# An antibody Fv against a barstar-domain protein

## The starting interface

The starting design was an antibody Fv that sat across helices, loops and a terminal strand of a barstar (barnase inhibitor) domain-containing protein from Actinomycetes. All structures and binding effects described here were computed, not measured. Residues are numbered sequentially along each chain, without an antibody numbering scheme.

Target sequence: MTTTYTVDGRRVVDRDSFYAELGRAVNGPGGYFGGNLDALVDCLRGGFGTPEDEPFDFRITHADDVRTALGPKLYAEVVDVFATSGVPLQTA

Starting design: VH: EVQLVESGGGLVKPGGSLRLSCAASGFELEYYAMHWVRQTPEKRLEWVATIRVTRGSKYFPDSVKGRFTISRDNAKNSLYLQMNSLRAEDTAVYYCARTDPGVFDPGGYGMDVWGQGTTVTVSS VL: DIVMTQTPLSLSVTPGQPASISCKSSQRLVNRNGNTWLNWYLQKPGQSPQLLIYYISNRFSGVPDRFSGSGSGTDFTLKISRVEAEDVGVYYCMQVLNNIITFGGGTKVEIK

This is the structural model for those sequences.
């Protein structure tokens, strides 16, 4: 069974709220799951709330809102980090 | 319309060099992972190079590492493959391809748009 | 190095009949995160390859639902439930592990 963490794009209005929403999705309100791209890479390697040795993936709802909030470059870099980390990222 | 167009192929002697270009239109190349894939005369597909979005990280198979370089020029919306120390086994049709950033397709490595290819022949 | 072996090398199908293509890897295709990245491409005659299936079983946009993918570990399968004339071409599987990409050798599908 694959755990899916859902980022609600309606809660994302800038970079800081994006990472806050990631933290909420993985670790609950006030939780941490990175604060920049390097930290996100480290978190995706494990040990920050995701299952050990079991598959997991992420889903972004309202992805256009997230793309607008982050801008096209940072949004593309975030998607790229998930890909290079081997973690699927579905957008809707 | 989203499109990739390769150019720069030709006949070159072993040990020579060649630079391939790939012009992108209908999207901003800067925001996509980009790849070169070649198709041998035997119709095998061989991945040759990738340049990622984040930090422009580059990846190559051992068969071309140290001989081939991938780069992009965002102002010209173009991707390049510099091929040095060419060998007969590098003879192929070279395609450029992009990876969808995953708005509706979480592939990360799904090569959703390919060019038409440019032919490189390495022969004495 | 990972080797991707496709069988059969070629396949001749009566229109409307199913087809099945196997892609086997020389080692398990599970990354450190527990996920497997395995894609399928079709190259129609005279055309460039086009993406059909990503992440083992997800159909790319515009791909008919007669195409399905499955598998795990080392064994992966593409199925066409009812082959049509437009499905003719060479099918390639592709794996990604540790940012290194390998294609299968290809399977030619023809209509008889």
């Amino acid at each position: 069974m694959t755990t899916t963490y859902t980022v609600d794009g309606r809660r994302v209005v800038d970079r800081d709220s994006f990472y806050a929403e990631l933290g909420r999705a993985v670790n609950g309100p006030g939780g941490y799951f990175g604060g920049n791209l390097d930290a996100l890479v480290d978190c995706l390697r494990g040990g920050f709330g995701t299952p050990e040795d079991e598959p997991f993936d992420f889903r972004i709802t309202h992805a256009d809102d997230v793309r607008t909030a982050l801008g096209p470059k940072l949004y593309a870099e975030v998607v790229d980090v998930f890909a290079t980390s081997g973690v699927p990222l579905q957008t809707a | 319309e989203v499109q990739l167009v390769e150019s720069g192929g030709g006949l070159v002697k072993p040990g020579g060099s060649l630079r391939l270009s790939c012009a992108a239109s209908g999207f901003e190349l800067e925001y996509y992972a980009m790849h070169w894939v070649r198709q041998t005369p035997e119709k095998r597909l061989e991945w040759v190079a990738t340049i990622r979005v984040t930090r422009g990280s580059k990846y190559f198979p051992d068969s071309v590492k140290g001989r081939f370089t991938i780069s992009r020029d965002n102002a010209k919306n173009s991707l390049y493959l510099q091929m040095n120390s060419l060998r007969a086994e590098d003879t192929a049709v070279y395609y450029c391809a992009r990876t969808d950033p995953g708005v509706f397709d979480p592939g990360g490595y799904g090569m959703d748009v390919w060019g038409q290819g440019t032919t490189v022949t390495v022969s004495s | 190095d990972i080797v991707m072996t496709q069988t059969p090398l070629s396949l001749s199908v009566t229109p409307g009949q199913p087809a099945s293509i196997s892609c086997k890897s020389s080692q398990r295709l599970v990354n450190r995160n527990g996920n497997t990245w395995l894609n399928w491409y079709l190259q129609k005659p005279g055309q460039s390859p086009q993406l059909l299936i990503y992440y083992i079983s997800n159909r790319f946009s515009g791909v008919p639902d007669r195409f399905s993918g499955s598998g795990s570990g080392t064994d992966f399968t593409l199925k066409i439930s009812r082959v049509e004339a437009e499905d003719v071409g060479v099918y390639y599987c592709m794996q990604v592990l540790n940012n290194i990409i390998t294609f299968g050798g290809g399977t030619k599908v023809e209509i008889k």

The heavy chain lay along the target helix that runs from P72 to S85. In CDR-H1, heavy E30 formed a salt bridge with target K73, and heavy Y31 rested on target P72 and K73. CDR-H2 faced an acidic patch, where heavy R52, V53 and T54 gathered around target D80 and heavy R55 paired with target D38. CDR-H3 reached the target strand at L89 to T91, while the light chain, chiefly through CDR-L1, covered target F56 and the loop from G86 to P88.

## CDR-H3 and CDR-L1 at the terminal loop and strand

The first variant combined heavy P106→V with light W37→Y. Relative to the starting design, its predicted affinity was sharply lowered. Heavy P106 had rested on target L89 and Q90, and light W37 on target G86 and P88. A smaller ring may cover that loop less well, but the variant could not be placed reliably, and neither replacement was tested alone.

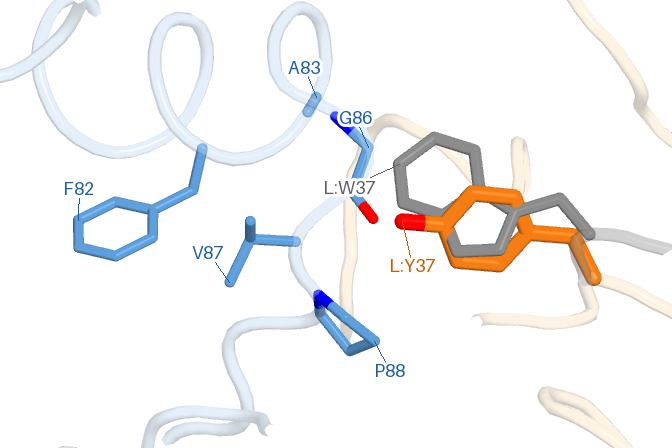
Light W37→Y beside target G86, V87 and P88, with the old side chain in gray, the new one in orange and target residues in blue. Dashes in these pictures mark polar contacts in a single prediction; a bond that most other predictions lack is treated as absent in the text.

When heavy D105→L, heavy P106→R and light N33→H were introduced, the modelled complex was weaker. Heavy D105 had made no lasting contact, whereas heavy P106 had met the strand and light N33 had lain against target F56 and V87. Losing the proline may have loosened CDR-H3, although no dependable structure emerged to separate the three effects.

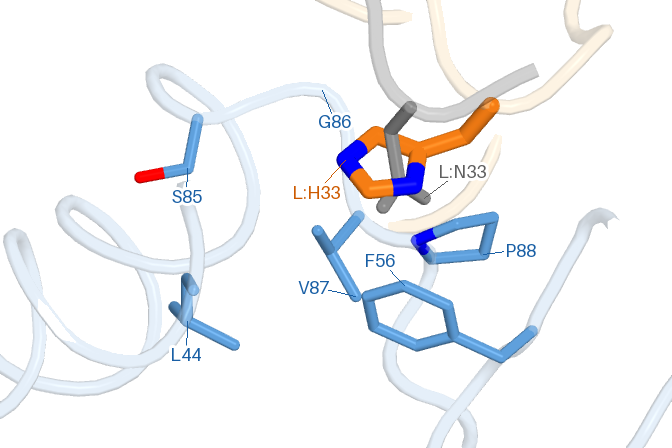
Light N33→H near target L44, F56 and V87.

## CDR-H2 at the acidic patch

For heavy V53→K, the prediction was that binding deteriorated severely. The valine had fitted against target A76, E77 and D80. Lysine might seem a natural partner for those acids, but the variant had no well-defined binding position, which suggested that the site lacked room for a long, charged side chain.

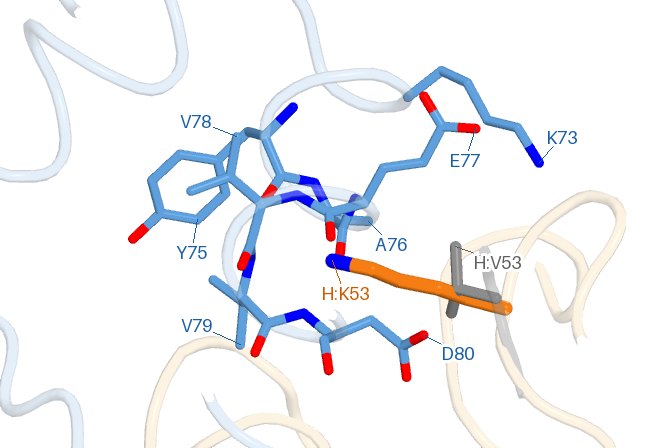
Heavy V53→K, overlaid on the earlier design's pose, with target A76, E77 and D80.

As a variant of the running best, heavy T54→H was a stronger predicted binder. Threonine had hydrogen-bonded to target D80 and the backbone of E77. Histidine kept the bond from its own backbone to target D80, hydrogen-bonded to E77 and extended the packing to L37, E77 and V81. Its ring apparently reached nonpolar surface that threonine could not. Heavy V53 also gained a backbone hydrogen bond to target D80, and heavy V103 settled against target T91. The replacement was carried forward.

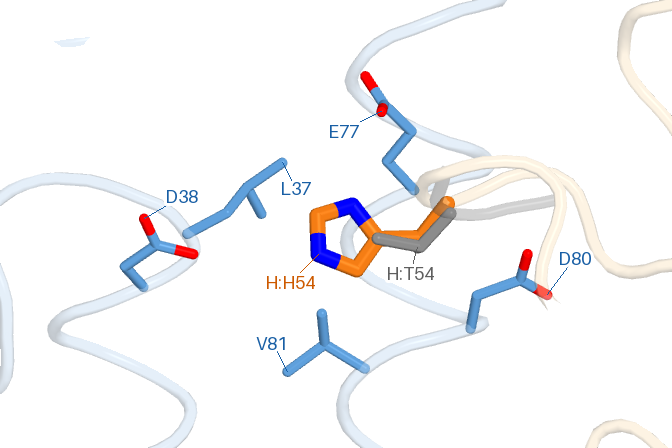
Heavy T54→H among target L37, E77, D80 and V81.

The calculation for heavy R55→L indicated greatly impaired binding. Arginine had formed a salt bridge with target D38, which leucine cannot do. The new arrangement was uncertain, but the loss of that charge pair was a likely cause.

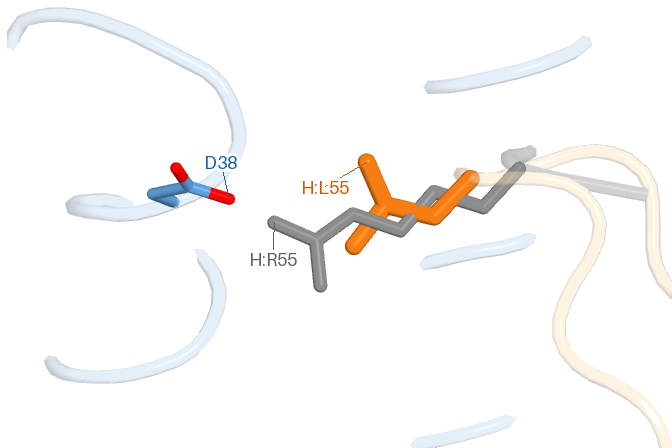
Heavy R55→L opposite target D38.

## CDR-H3 and the ends of the target helix

The next variant paired heavy F104→N with heavy P106→L, and its computed affinity was raised over the running best. Heavy F104 had only grazed target T91, while heavy P106 had shared a backbone hydrogen bond with target L89 and leaned on Q90. Neither new residue held a persistent contact. Heavy D105 now lay against target Q90, but heavy V103 lost its hold on target T91. These contacts did not explain the gain. Both replacements joined heavy H54 in the running best.

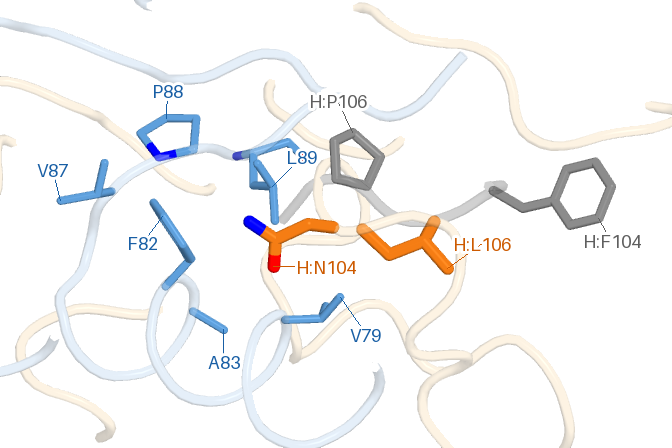
Heavy F104→N and P106→L near target A83, P88 and L89, with the old binder overlaid on the new pose.

With heavy E30→D, heavy Y31→V and light N99→V, the complex was predicted to be much weaker. The original residues had held both ends of the helix: the heavy pair at target P72 and K73, and light N99 through packing and a hydrogen bond to the backbone of target T84. No trustworthy pose was obtained. Shorter reach in CDR-H1 and the loss of the light-chain amide could each have contributed.

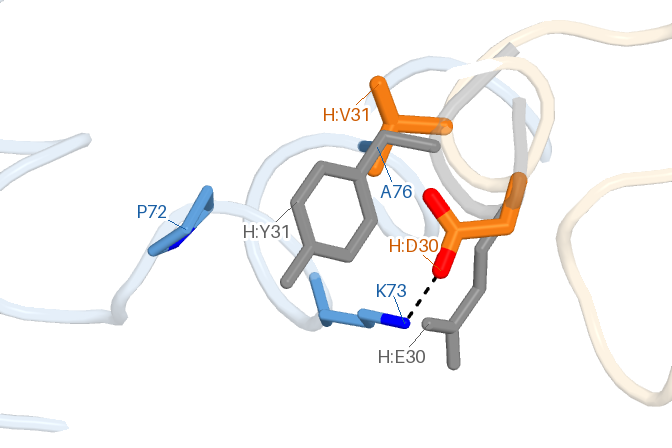
Heavy E30→D and Y31→V beside target P72, K73 and A76.

The computed result for heavy G102→P was that binding deteriorated. Proline retained glycine's backbone hydrogen bond to target T91 and added contact with V79, so the contacts offered no reason for the decline. Its ring may have restricted a backbone that needed glycine's freedom.

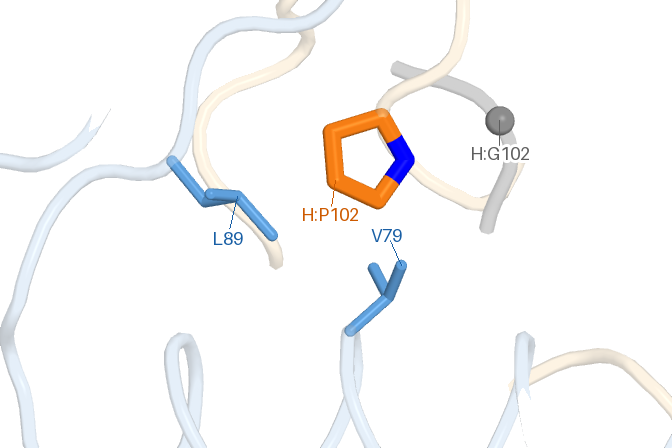
Heavy G102→P near target V79 and L89.

## Along the face of the helix

Heavy H54→M made a weaker predicted binder than the running best. Methionine preserved the packing against target L37, D80 and V81 and the backbone hydrogen bond to D80, but gave up histidine's bond to E77. Light N99 also stopped packing against target T84. Nonpolar contact thus seemed to supply only part of histidine's benefit.

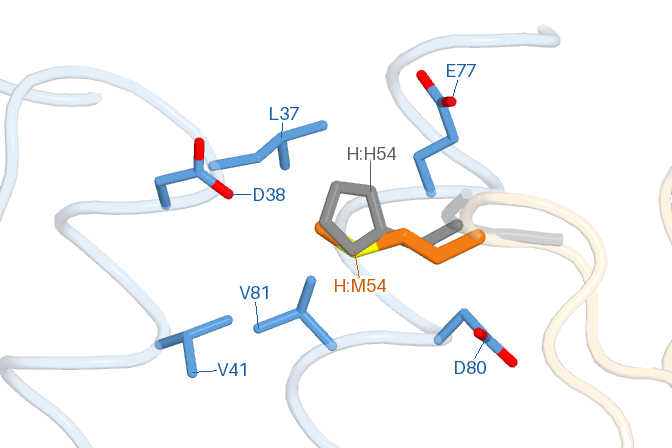
Heavy H54→M among target L37, E77, D80 and V81.

Modelling of heavy V53→W gave severely impaired binding. Valine had nestled among target K73, A76, E77 and D80, with its backbone bonded to D80, whereas the tryptophan variant could not be positioned with confidence. Together with the lysine result, this pointed to a tight limit on size.

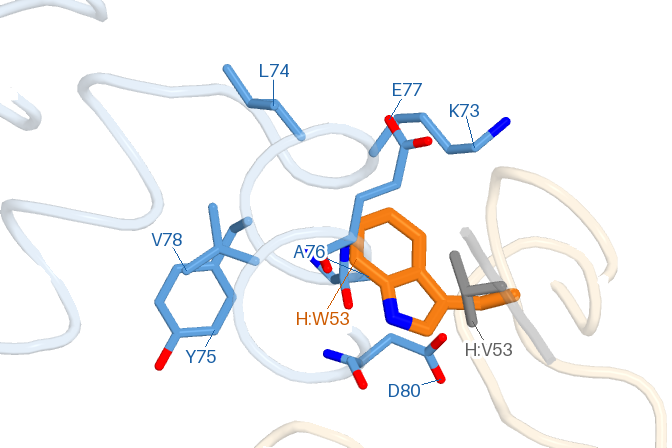
Heavy V53→W, overlaid on the earlier design's pose, with target K73, A76, E77 and D80.

Light N99→T came next, and it lowered the expected affinity relative to the running best. Asparagine had touched target T84 and hydrogen-bonded to its backbone. Threonine made no stable contact, probably because its hydroxyl lies too close to the main chain to span the gap. New packing between heavy L106 and target Q90 did not compensate.

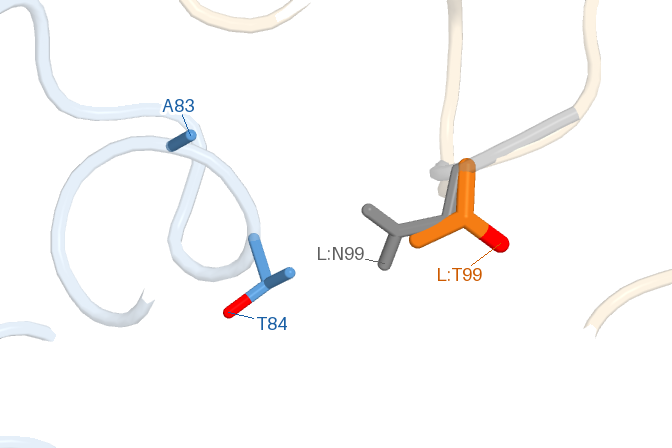
Light N99→T beside target A83 and T84.

## The heavy-chain loops together with CDR-L1

When heavy R55→H and light N33→M were introduced, the modelled complex was far weaker. Histidine, shorter and mostly uncharged, merely brushed target D38 and E77, and the salt bridge disappeared. Methionine lay against target F56 and V87 but lacked asparagine's hydrogen bond to the backbone of S85. The lost charge echoed heavy R55→L, although the light-chain replacement may have shared the cost.

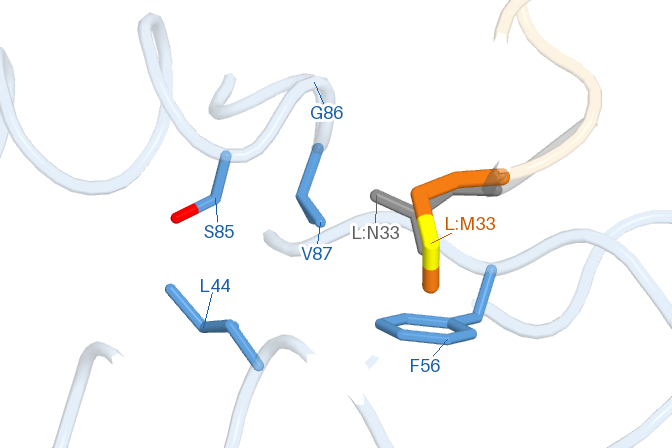
Light N33→M near target F56, S85 and V87.

For heavy N104→I, heavy G107→L and light N31→Q together, predicted binding deteriorated markedly. Isoleucine gained only a glancing contact with target T91, leucine lost glycine's faint contact with target A83, and glutamine failed to keep the hydrogen bond to the backbone of target G86. Heavy L106 gained packing on target P88, but light N33 and N99 lost theirs on target V87 and T84, respectively. The combination appeared to disturb the seating of the light chain.

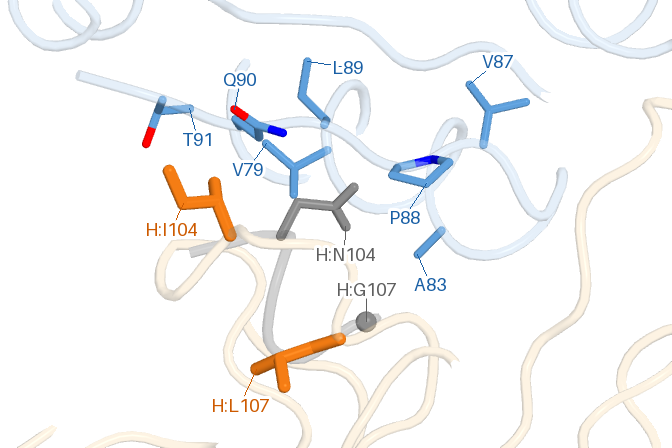
Heavy N104→I and G107→L near target A83, P88 and T91.

The variant carrying heavy H54→Y, heavy P101→E and light G34→L was computed to be a much weaker binder. Heavy H54 had bonded to target E77, heavy P101 had rested on target A76 and V79, and light G34 had just reached target P55. Placing a charge against nonpolar residues or crowding the glycine site could have been costly, but with the pose unresolved, no single replacement could be blamed.

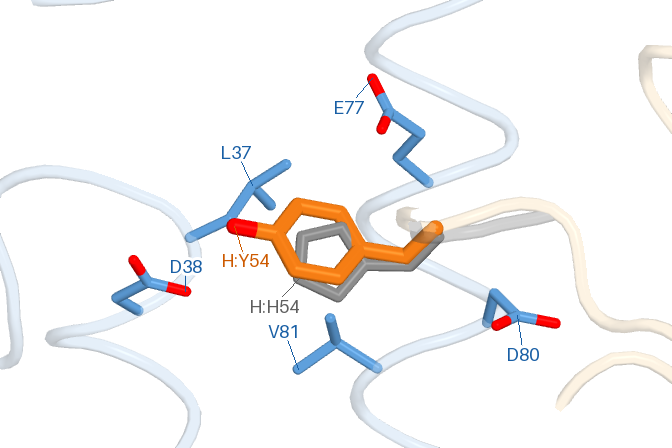
Heavy H54→Y, overlaid on the earlier design's pose, with target L37, D38, E77 and V81.

The output for heavy V53→K with light N33→I and G34→Y was greatly impaired predicted binding. The variant, which found no reliable orientation, replaced the close-fitting valine, removed the amide that had bonded to target S85 and added bulk near target P55. The lysine had already been damaging alone and may have been sufficient here.

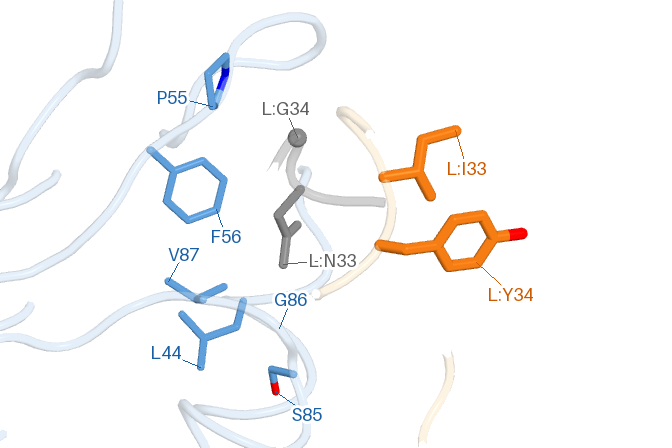
Light N33→I and G34→Y, overlaid on the earlier design's pose, with target P55, F56 and S85.

## The heavy-chain loops around the helix

Another variant combined heavy Y31→R with heavy G102→P. Its computed affinity fell far below that of the running best. Tyrosine had covered target P72 and K73, and glycine's backbone had bonded to target T91; the new contacts could not be established. Proline alone had cost less, suggesting an added penalty from arginine, perhaps through repulsion by target K73.

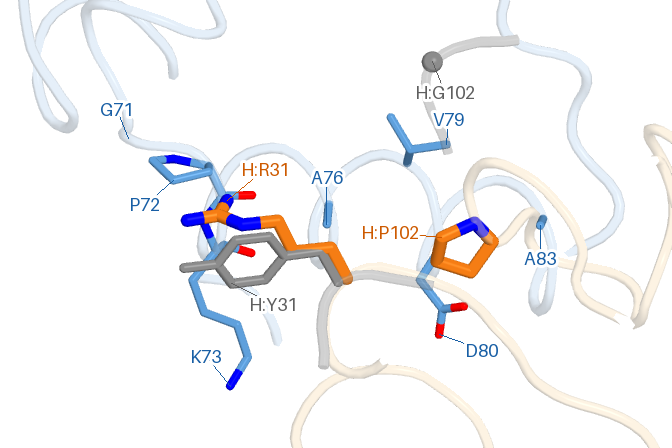
Heavy Y31→R and G102→P, overlaid on the earlier design's pose, with target P72, K73 and V79.

When heavy H54→Y, R55→K and Y109→N were introduced, the predicted complex was tighter. Tyrosine packed against target L37, E77 and V81 and kept the backbone bond to D80. In place of histidine's bond to target E77, it hydrogen-bonded to both the side chain and the backbone of D38. Lysine preserved the salt bridge with target D38, while asparagine gave up the marginal contact of heavy Y109 with target A83 and T84. Elsewhere, heavy Y31 reached target A76, and light W37 bonded to the backbone of target G86.

The longer, hydroxyl-tipped ring offered a plausible explanation, but its effect was not isolated, and it had appeared earlier in an unfavorable combination. All three replacements were carried forward.

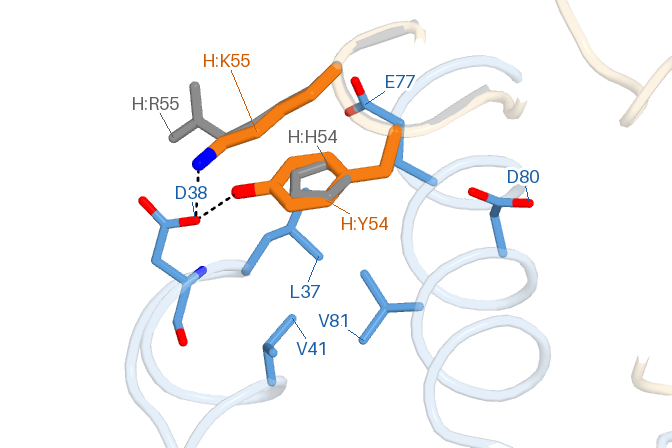
Heavy H54→Y and R55→K among target L37, D38, E77 and V81.

The finding for heavy G102→P on this new running best was that predicted binding deteriorated. Proline pressed against target V79 and T91, which glycine had only skimmed. Heavy N109 gained a hydrogen bond to the backbone of target A83 and light R32 met target R45, but light N99 lost its bond to target T84. As before, added packing may have been outweighed by a constraint on loop shape.

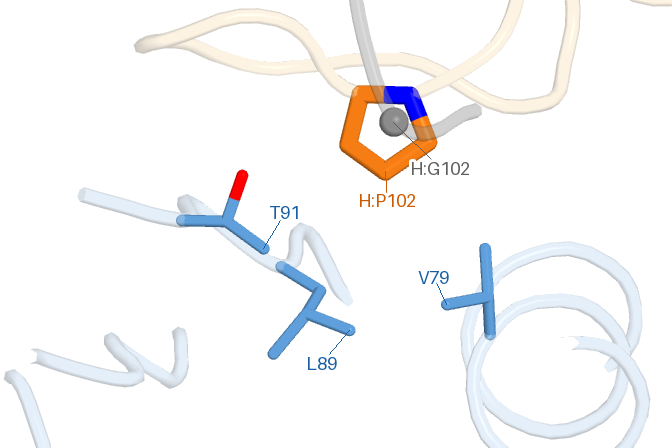
Heavy G102→P beside target V79, L89 and T91.

## The interface as a whole

The best design overall carried heavy T54→Y, R55→K, F104→N, P106→L and Y109→N, with the light chain unchanged. It was predicted to bind far better than the starting design, and its interface was modelled with confidence.

Final design: VH: EVQLVESGGGLVKPGGSLRLSCAASGFELEYYAMHWVRQTPEKRLEWVATIRVYKGSKYFPDSVKGRFTISRDNAKNSLYLQMNSLRAEDTAVYYCARTDPGVNDLGGNGMDVWGQGTTVTVSS VL: DIVMTQTPLSLSVTPGQPASISCKSSQRLVNRNGNTWLNWYLQKPGQSPQLLIYYISNRFSGVPDRFSGSGSGTDFTLKISRVEAEDVGVYYCMQVLNNIITFGGGTKVEIK

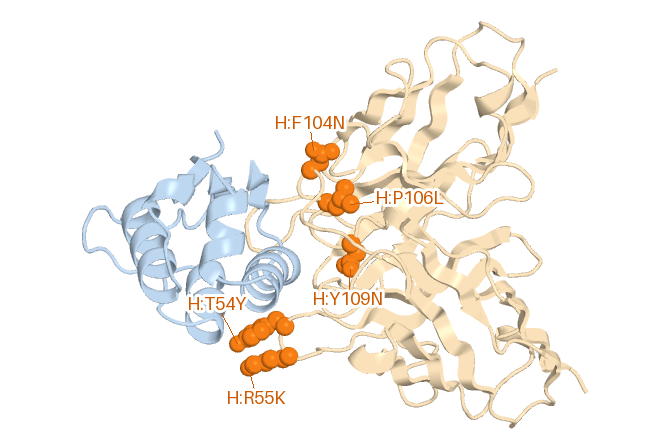
The final complex, with the target in pale blue, the binder in pale orange and side chains that differ from the start as orange spheres.

The predictions favored a binder anchored by CDR-H2 on the target's acidic patch. They preferred a compact valine at heavy 53, a ring at heavy 54 able both to cover target L37 and V81 and to hydrogen-bond to a nearby acid, and arginine or lysine at heavy 55 for target D38. Heavy R52 paired with target D80 in both the starting and final designs but was never varied.

Around that anchor, the predictions favored glycine at heavy 102 and asparagine at light 99. More tentatively, since these positions changed only in combinations, they supported aromatic residues at heavy 31 and light 37, and asparagines at light 31 and 33 for bonding to the target backbone. Heavy 104, 106 and 109 could accept some replacements without holding direct contacts. The changes to avoid were long or bulky side chains at heavy 53, loss of positive charge at heavy 55, proline at heavy 102, and the exchange of well-placed hydrogen bonds for nonpolar packing alone.